# Fitting a minibinder to a Mesorhizobium DUF930 protein

A tyrosine sat on a loop of the target, a DUF930 domain-containing protein from Mesorhizobium, offering both an aromatic ring to lean on and a hydroxyl for hydrogen bonding. The second helix of a 73-residue minibinder lay against it and continued across a mixed surface of greasy, polar and charged side chains.

Every structure and outcome described here was computed, and none was measured.

Target sequence: MIRPTEMLSAKTLADPRSRQARADLATLASDERMVQLCNLEAMDQIRKWRADFQPERVVPYAMVEETISATSITANGAAFRSRRNWYALKFTCELARDGESVTGFAFLVGDPVSREKWDELGLPAVH

Starting binder sequence: ETVVERFKRLARAYLREEVREIREDPSFPSDAARRRRIRFAYRNEAYALFEFLVFLELYRKSEEEALSIFFGL

Predicted starting complex, target first:
């Protein structure tokens, strides 16, 4: 797995343009907020890791339901959408005790998910 | 109608249709598998607004592009 040393999602959310996104995030229950922060970190890290990926969405429970603890999320069967394809993804995400920021992240990008499995997994077949 | 209101209206409509399709699909291997897919459909809808706002505000997607990503339009 790749373990970046710099967390990116807090910078993304600090952008003045993200006021509605930050406001919506604040309305979520703690576990939902943790998931959304980890998903955002995944998208930012994957895009930085390889520019040919343009992540658009992460489903941490696509193939295997994620495990959520008080300060971490482990997703061993996630998927992410990029450039009209879905790709397998594994990640571990660690959050600050207050649940407001990501403090650690590791990920592994896997193979494309075959198109035949998208409907079975509930992954949208976007245009 | 604002773009947020339109997004919420579409998300609710697509969720209702998706749940109906899952309930009527005979190909599920068990009732437990079917219930799992319905639970995930509701989870997808609960997270959708934040993800949509990220696309509009931070990734600079047009309204139509962002709607296409979520609803296949």
């Amino acid at each position: 797995m790749i373990r970046p040393t710099e967390m990116l999602s807090a910078k993304t959310l600090a952008d003045p343009r993200s006021r509605q996104a930050r406001a919506d995030l604040a309305t979520l229950a703690s576990d939902e907020r943790m998931v959304q922060l980890c998903n955002l970190e995944a998208m930012d890290q994957i895009r930085k890791w390889r520019a040919d990926f343009q992540p658009e969405r992460v489903v941490p429970y696509a193939m295997v339901e994620e495990t959520i603890s008080a300060t971490s999320i482990t997703a061993n069967g996630a998927a992410f959408r990029s450039r009209r394809n879905w790709y397998a993804l594994k990640f571990t995400c660690e959050l600050a005790r207050d649940g407001e920021s990501v403090t650690g992240f590791a990920f592994l990008v896997g193979d494309p998910v075959s198109r035949e499995k998208w409907d079975e997994l509930g992954l949208p077949a976007v245009h | 109608e604002t773009v947020v209101e339109r997004f919420k209206r579409l998300a609710r409509a697509y969720l209702r249709e998706e749940v109906r399709e899952i309930r009527e699909d005979p190909s599920f291997p068990s009732d437990a598998a079917r219930r799992r897919r319905i639970r995930f459909a509701y989870r997808n809808e609960a997270y959708a607004l934040f993800e949509f706002l990220v696309f509009l505000e931070l990734y600079r997607k047009s309204e139509e592009e962002a709607l296409s990503i979520f609803f296949g339009l």

That loop residue was the target's Tyr61. Each candidate below carried one or two replacements in the binder and was compared with the incumbent, the best design up to that point.

## 1. p.Leu49Met

Per the model, binding after p.Leu49Met moved neither up nor down. Leucine and methionine both rested against target Asp24 from the binder's second helix, so the more flexible chain found no new partner. The starting design remained the incumbent.

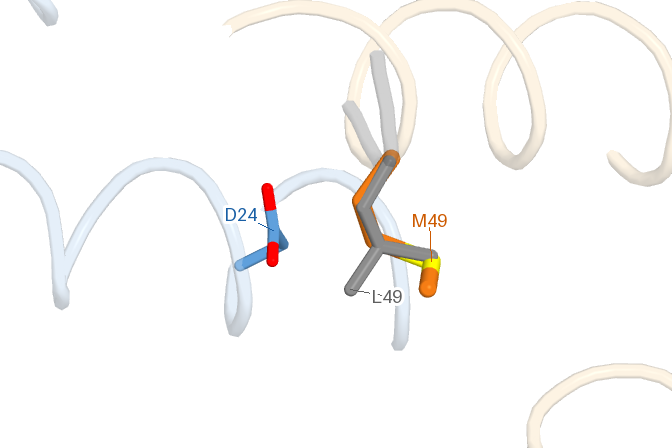
Binder p.Leu49Met beside target Asp24, with the old side chain in gray, the new one in orange and target residues in blue. Dashes in these pictures mark polar contacts in a single prediction; the text goes by what most predictions agree on, which may be fewer bonds.

## 2. p.Ile69Leu

The replacement p.Ile69Leu was evaluated for its effect on binding, and the predicted call was neutral. Isoleucine in the third helix had leaned on target Glu56, whereas leucine only grazed target Glu56, Val126 and His127. Binder Phe70 switched from target Arg57 to His127. Isoleucine stayed.

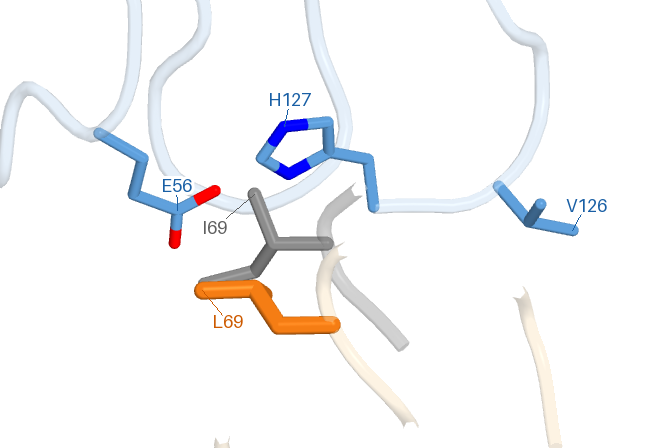
Binder p.Ile69Leu with target Glu56, Val126 and His127.

## 3. p.Ser68Val

Against the incumbent, p.Ser68Val tied on predicted affinity. Both side chains merely brushed target Val126 and His127 from the third helix, probably too lightly for the change in polarity to matter. Serine was retained.

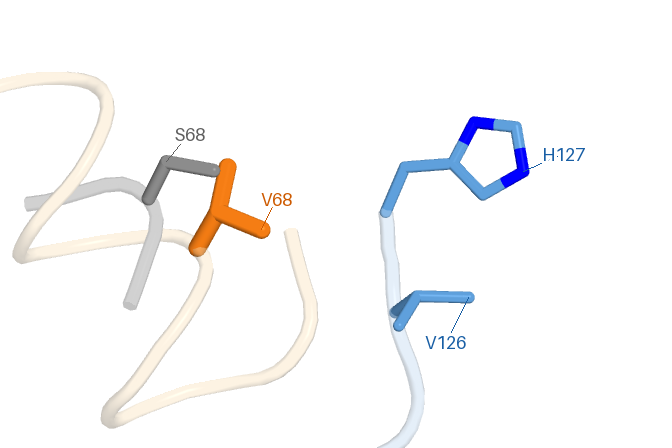
Binder p.Ser68Val near target Val126 and His127.

## 4. p.Glu57Asp

With p.Glu57Asp, modelled affinity was neither gained nor lost. The second-helix glutamate had touched target Arg17, Ser18 and Gln20, hydrogen bonding to Gln20 and to the backbone of Gln20 and Ala21. The shorter aspartate kept only the Arg17 contact, suggesting that those bonds added little overall. The incumbent stood.

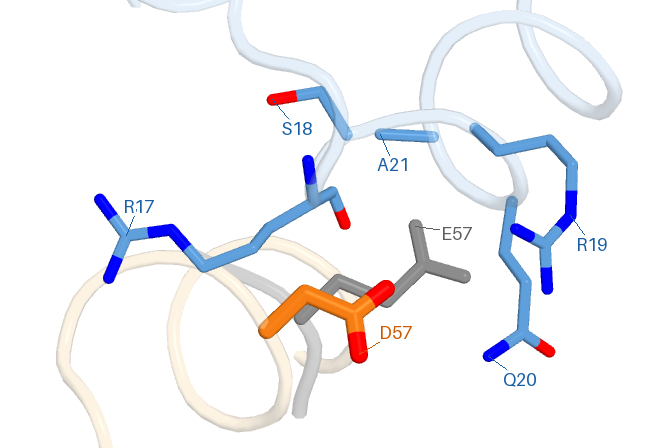
Binder p.Glu57Asp alongside the target stretch from Arg17 to Ala21.

## 5. p.Val4Thr

For p.Val4Thr, the computed verdict was an equivalent binder. Valine in the first helix had scarcely reached target Gln20, while threonine formed a hydrogen bond with it. Such a bond competes with water, which may explain the tie. The replacement was not kept.

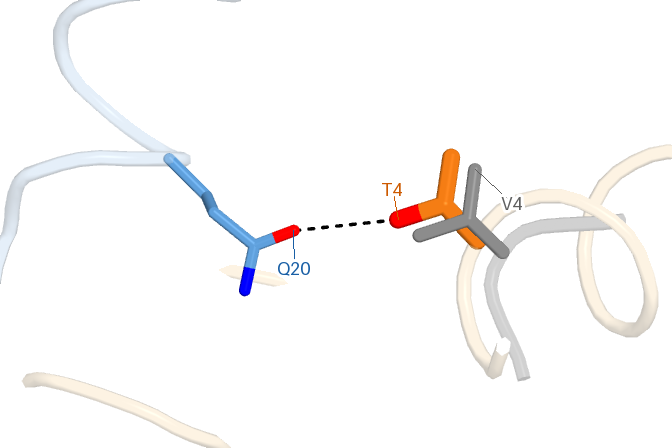
Binder p.Val4Thr next to target Gln20.

## 6. p.Val54Ile

Next came p.Val54Ile, which was predicted to enhance binding. Valine in the second helix had sat against target Leu40. Isoleucine, one carbon larger, held that contact and also reached target Ala21, plausibly filling a hydrophobic gap between target helices. This candidate became the incumbent.

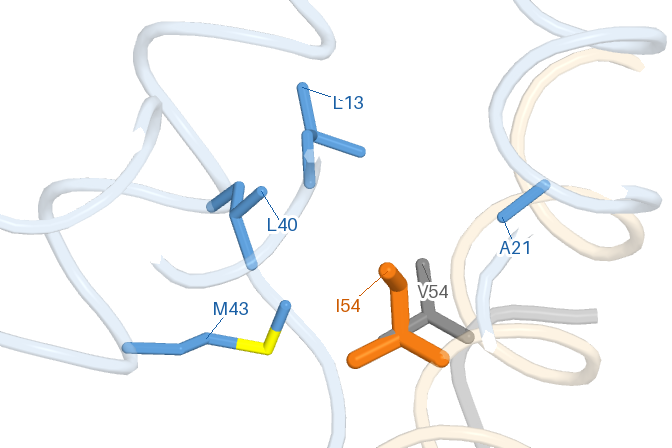
Binder p.Val54Ile among target Leu13, Ala21, Leu40 and Met43.

## 7. p.Tyr47Leu and p.Glu57His

After p.Tyr47Leu and p.Glu57His, both in the second helix, modelled binding moved upward. Leucine gave up the tyrosine's contact with target Val35 but stayed against target Gln36 and Tyr61. Histidine retained target Arg17 while shedding the glutamate's other contacts.

These losses did not explain the gain, and neither replacement could be credited alone. Both were carried forward.

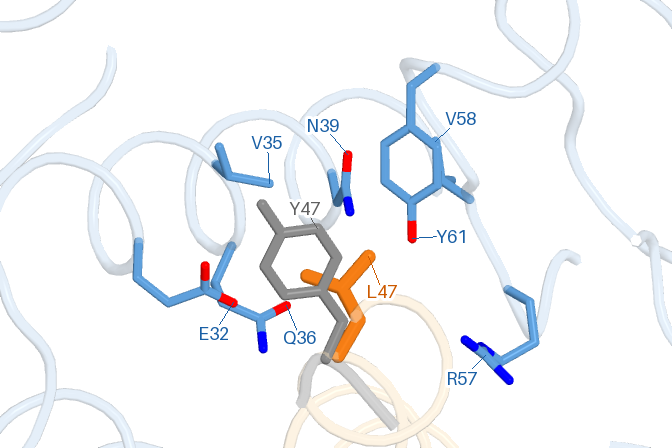
Binder p.Tyr47Leu with target residues including Val35, Gln36 and Tyr61.

## 8. p.Glu51Leu

When p.Glu51Leu was evaluated, the predicted effect on binding was neutral. This second-helix glutamate had made a salt bridge with target Arg57 and hydrogen bonds to target Asn39 and the Val58 backbone. Leucine preserved only a contact with target Met43.

The binder also shifted, gaining contacts around target Asp119 and Glu120 while losing others, so the tie was hard to read as a simple side-chain comparison. Glutamate stayed.

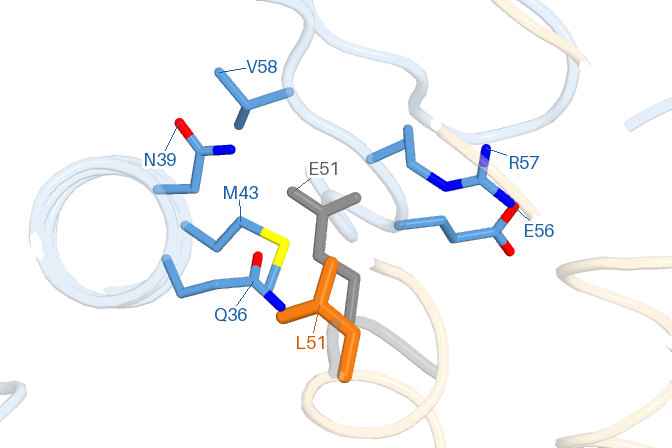
Binder p.Glu51Leu with target residues including Asn39, Met43, Arg57 and Val58.

## 9. p.Phe40Asn

Against the incumbent, p.Phe40Asn won on predicted affinity. The small polar amide lay against target Tyr61 from the second helix, as the phenyl ring had. Farther along, binder Leu58 left target Thr12 and Asp15 for target Arg47. The contacts offered no clear reason for the improvement. Asparagine was adopted.

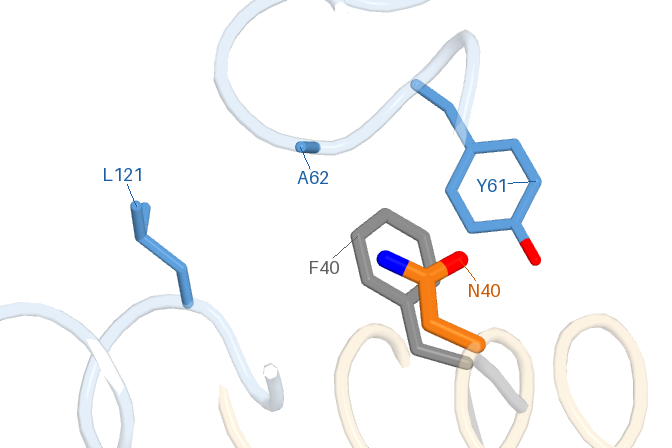
Binder p.Phe40Asn beside target Tyr61, Ala62 and Leu121.

## 10. p.Leu58Gln

As a result of p.Leu58Gln, predicted affinity was gained. Near the end of the second helix, leucine had rested on target Arg47. Glutamine instead met target Thr12 and hydrogen bonded to target Ser18, so an amide seemed better suited to this polar edge. Binder Phe55 and Ile69 also picked up target Gln54 and Glu56, respectively. The candidate took over as incumbent.

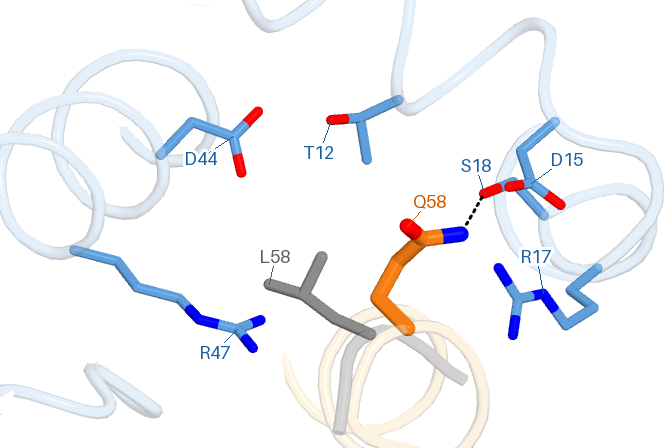
Binder p.Leu58Gln with target residues including Thr12, Ser18 and Arg47.

## 11. p.Ala48Tyr and p.Phe50Asp

For p.Ala48Tyr with p.Phe50Asp, the computed verdict was a severely impaired binder. Both changes lay in the second helix, where the new tyrosine pressed on target Arg57, which alanine had only skimmed. Binder Phe50 had nestled among target Leu13, Ala21, Leu25, Gln36 and Leu40. Aspartate abandoned the hydrophobic members of that group and put a negative charge beside target Asp24.

An emptied pocket and charge repulsion were likely causes, although the tyrosine could have contributed. Both replacements were discarded.

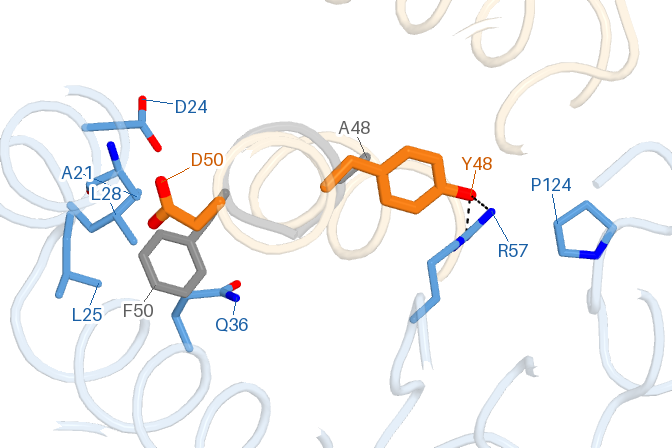
Binder p.Phe50Asp and p.Ala48Tyr with target residues including Asp24, Leu25, Gln36 and Arg57.

## 12. p.Arg43Phe and p.Phe70Tyr

Per the model, binding after p.Arg43Phe and p.Phe70Tyr moved sharply downward. The second-helix arginine had lain against target Tyr61 and formed salt bridges with target Glu65 and Glu66. Phenylalanine turned to target Glu32 and Val35 instead, and binder Asn44 lost its hydrogen bonds to Tyr61.

In the third helix, the new tyrosine stayed on target Glu56 and Arg57, trading a hydrogen bond with target His127 for one to the Glu56 backbone. Disruption around the Tyr61 loop seemed the likelier cause, though it was not isolated. Neither change survived.

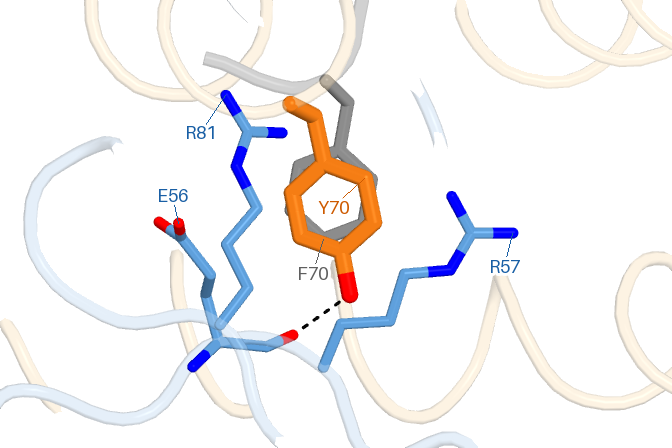
Binder p.Phe70Tyr near target Glu56, Arg57 and Arg81.

## 13. p.Phe50Tyr and p.Leu53Asn

Against the incumbent, the candidate with p.Phe50Tyr and p.Leu53Asn lost heavily on predicted affinity. Tyrosine kept the same pocket neighbors as phenylalanine, but may have paid for bringing a hydroxyl among them. One helical turn away, asparagine loosened leucine's hold on target Gln20 and Ala21, and binder Leu49 lost target Asp24. Either replacement could have been responsible, and both were dropped.

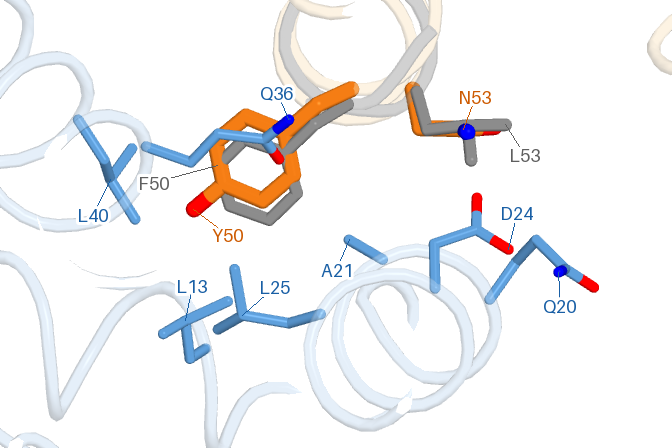
Binder p.Phe50Tyr and p.Leu53Asn with target residues including Leu13, Gln20, Ala21 and Leu25.

## 14. p.Arg43Lys and p.Leu53Asp

With p.Arg43Lys and p.Leu53Asp, a great deal of modelled affinity was lost. Lysine preserved the positive charge and the contact with target Tyr61, but not arginine's salt bridges to target Glu65 and Glu66. Aspartate still touched target Gln20, but let go of target Ala21 and sat near the like-charged target Asp24. Each was a plausible liability, and the incumbent held.

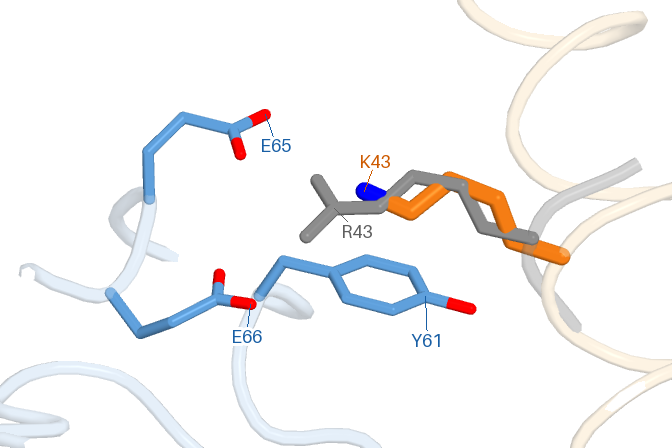
Binder p.Arg43Lys with target Tyr61, Glu65 and Glu66.

## 15. p.Glu51Ile and p.Tyr59Asp

The predicted verdict on p.Glu51Ile with p.Tyr59Asp was an impaired binder. Isoleucine touched target Met43 but could not reproduce glutamate's salt bridge or hydrogen bonds. At the end of the second helix, tyrosine had rested on target Arg47 and Gln54, whereas aspartate found no lasting partner.

The earlier tie with leucine at binder position 51 hinted that losing the tyrosine mattered more, but that comparison involved another side chain and a shifted pose. Neither replacement was kept.

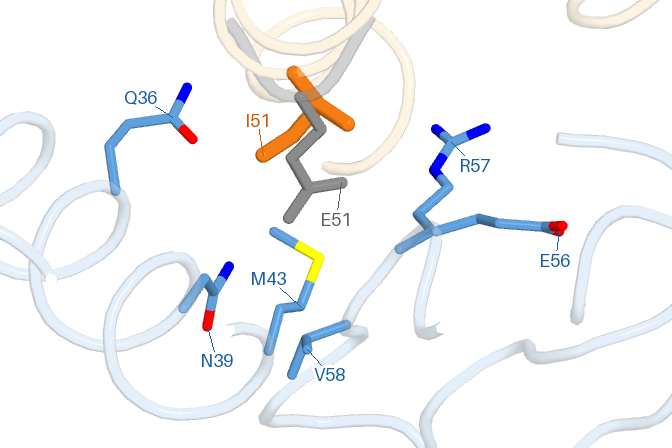
Binder p.Glu51Ile with target residues including Asn39, Met43 and Arg57.

## 16. p.Leu47Tyr and p.Ile69Val

The pairing of p.Leu47Tyr and p.Ile69Val was predicted to enhance binding. The restored tyrosine spread across target Glu32, Val35 and Gln36, giving up leucine's contact with target Tyr61 and its backbone hydrogen bond to Gln36. Valine met target Glu56 just as isoleucine had. Elsewhere, binder Glu51 gained a hydrogen bond to target Gln36, and binder Ile54 reached target Met43.

The second helix may have seated more snugly, and both replacements entered the incumbent. Since removing and restoring this tyrosine had each accompanied a gain, its own contribution remained unresolved.

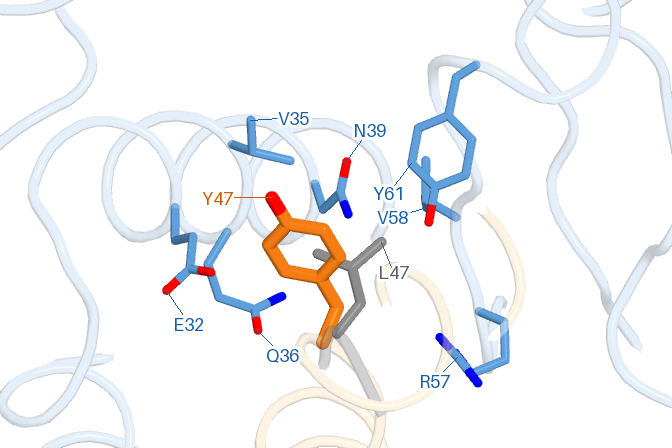
Binder p.Leu47Tyr with target residues including Glu32, Val35, Gln36 and Tyr61.

## 17. p.Leu49Phe

After p.Leu49Phe, modelled binding moved downward. The ring touched target Asp24, as leucine had, but binder Ile54 lost target Ala21, and binder Tyr59 swapped target Gln54 and Pro55 for Met43 and Asp44. Flexible methionine had been tolerated here, so the rigid bulk of a ring may have nudged the helix. Leucine stayed.

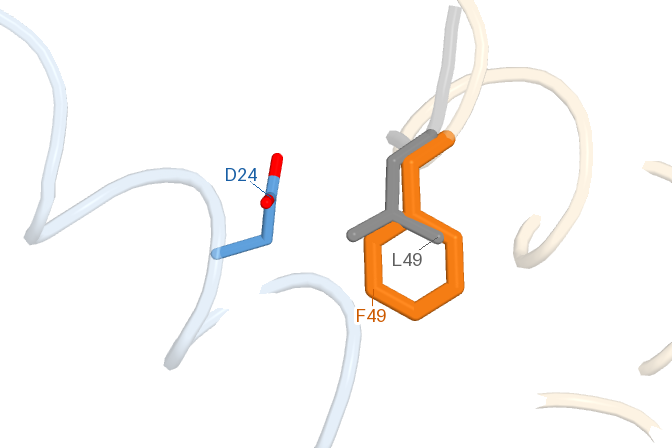
Binder p.Leu49Phe against target Asp24.

## 18. p.Asn40Phe

The replacement p.Asn40Phe was evaluated, and the predicted call on binding was strongly unfavorable. Either residue contacted target Tyr61. With phenylalanine, however, binder Arg37 lost its hydrogen bond to the target Glu120 backbone, binder Glu51 lost target Gln36, and binder Ile54 lost target Met43.

The larger side chain perhaps altered how the helix settled. The result agreed with candidate 9 in a different sequence background, and asparagine remained.

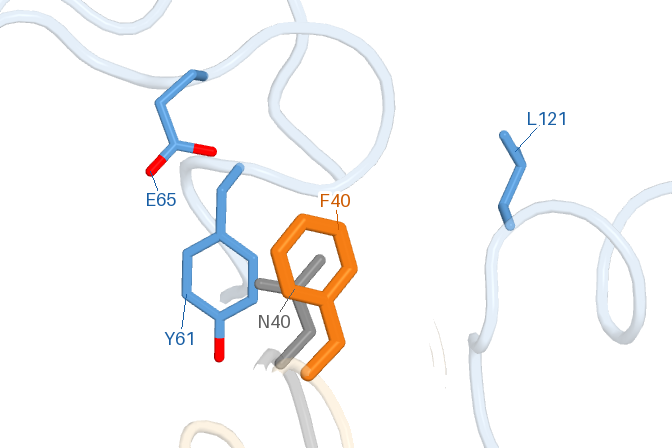
Binder p.Asn40Phe beside target Tyr61, Glu65 and Leu121.

## The resulting design

Candidate 16 was the overall best. Its predicted binding was far better than that of the starting design, and its interface was modelled with confidence. It carried p.Phe40Asn, p.Val54Ile, p.Glu57His, p.Leu58Gln and p.Ile69Val, with binder position 47 back at its original tyrosine.

Final binder sequence: ETVVERFKRLARAYLREEVREIREDPSFPSDAARRRRIRNAYRNEAYALFEFLIFLHQYRKSEEEALSVFFGL

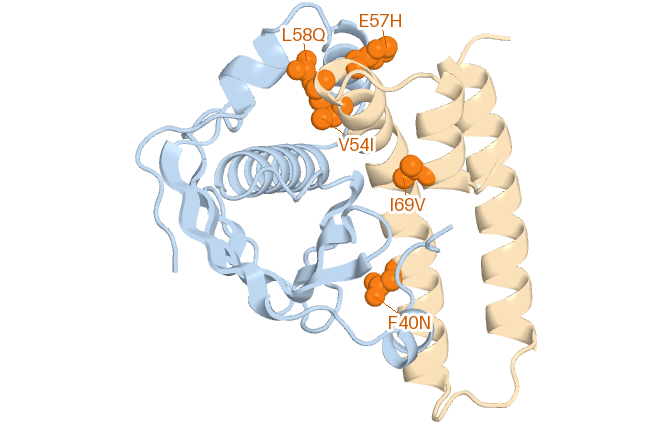
The final complex, with the target in pale blue, the binder in pale orange and side chains that differ from the start as orange spheres.

## What this target wanted from a binder

The predictions favored an interface carried by the binder's second helix, with a hydrophobic center. Binder Phe50 occupied the pocket lined by target Leu13, Ala21, Leu25 and Leu40, supported by binder Leu53 and by isoleucine in preference to valine at position 54. Every candidate that made position 50 or 53 more polar fared far worse, though always with two replacements at once.

Around target Tyr61, the predictions favored polar side chains. Asparagine beat phenylalanine at binder position 40 in both directions of the swap. Binder Asn44 hydrogen bonded to the loop, and binder Arg43 bridged to target Glu65 and Glu66, which lysine did not do. Toward the other end of the helix, glutamine was preferred to leucine at position 58, and the best design retained Glu51 and Tyr59, although neither was shown to be essential.

Binder positions 4, 57, 68 and 69 tolerated the conservative replacements tried, and position 47 appeared in improved designs as either leucine or tyrosine. The features to avoid, by these predictions, were phenylalanine at binder position 40 or 49 and, more tentatively, the loss of binder Arg43 or an acidic side chain facing target Asp24.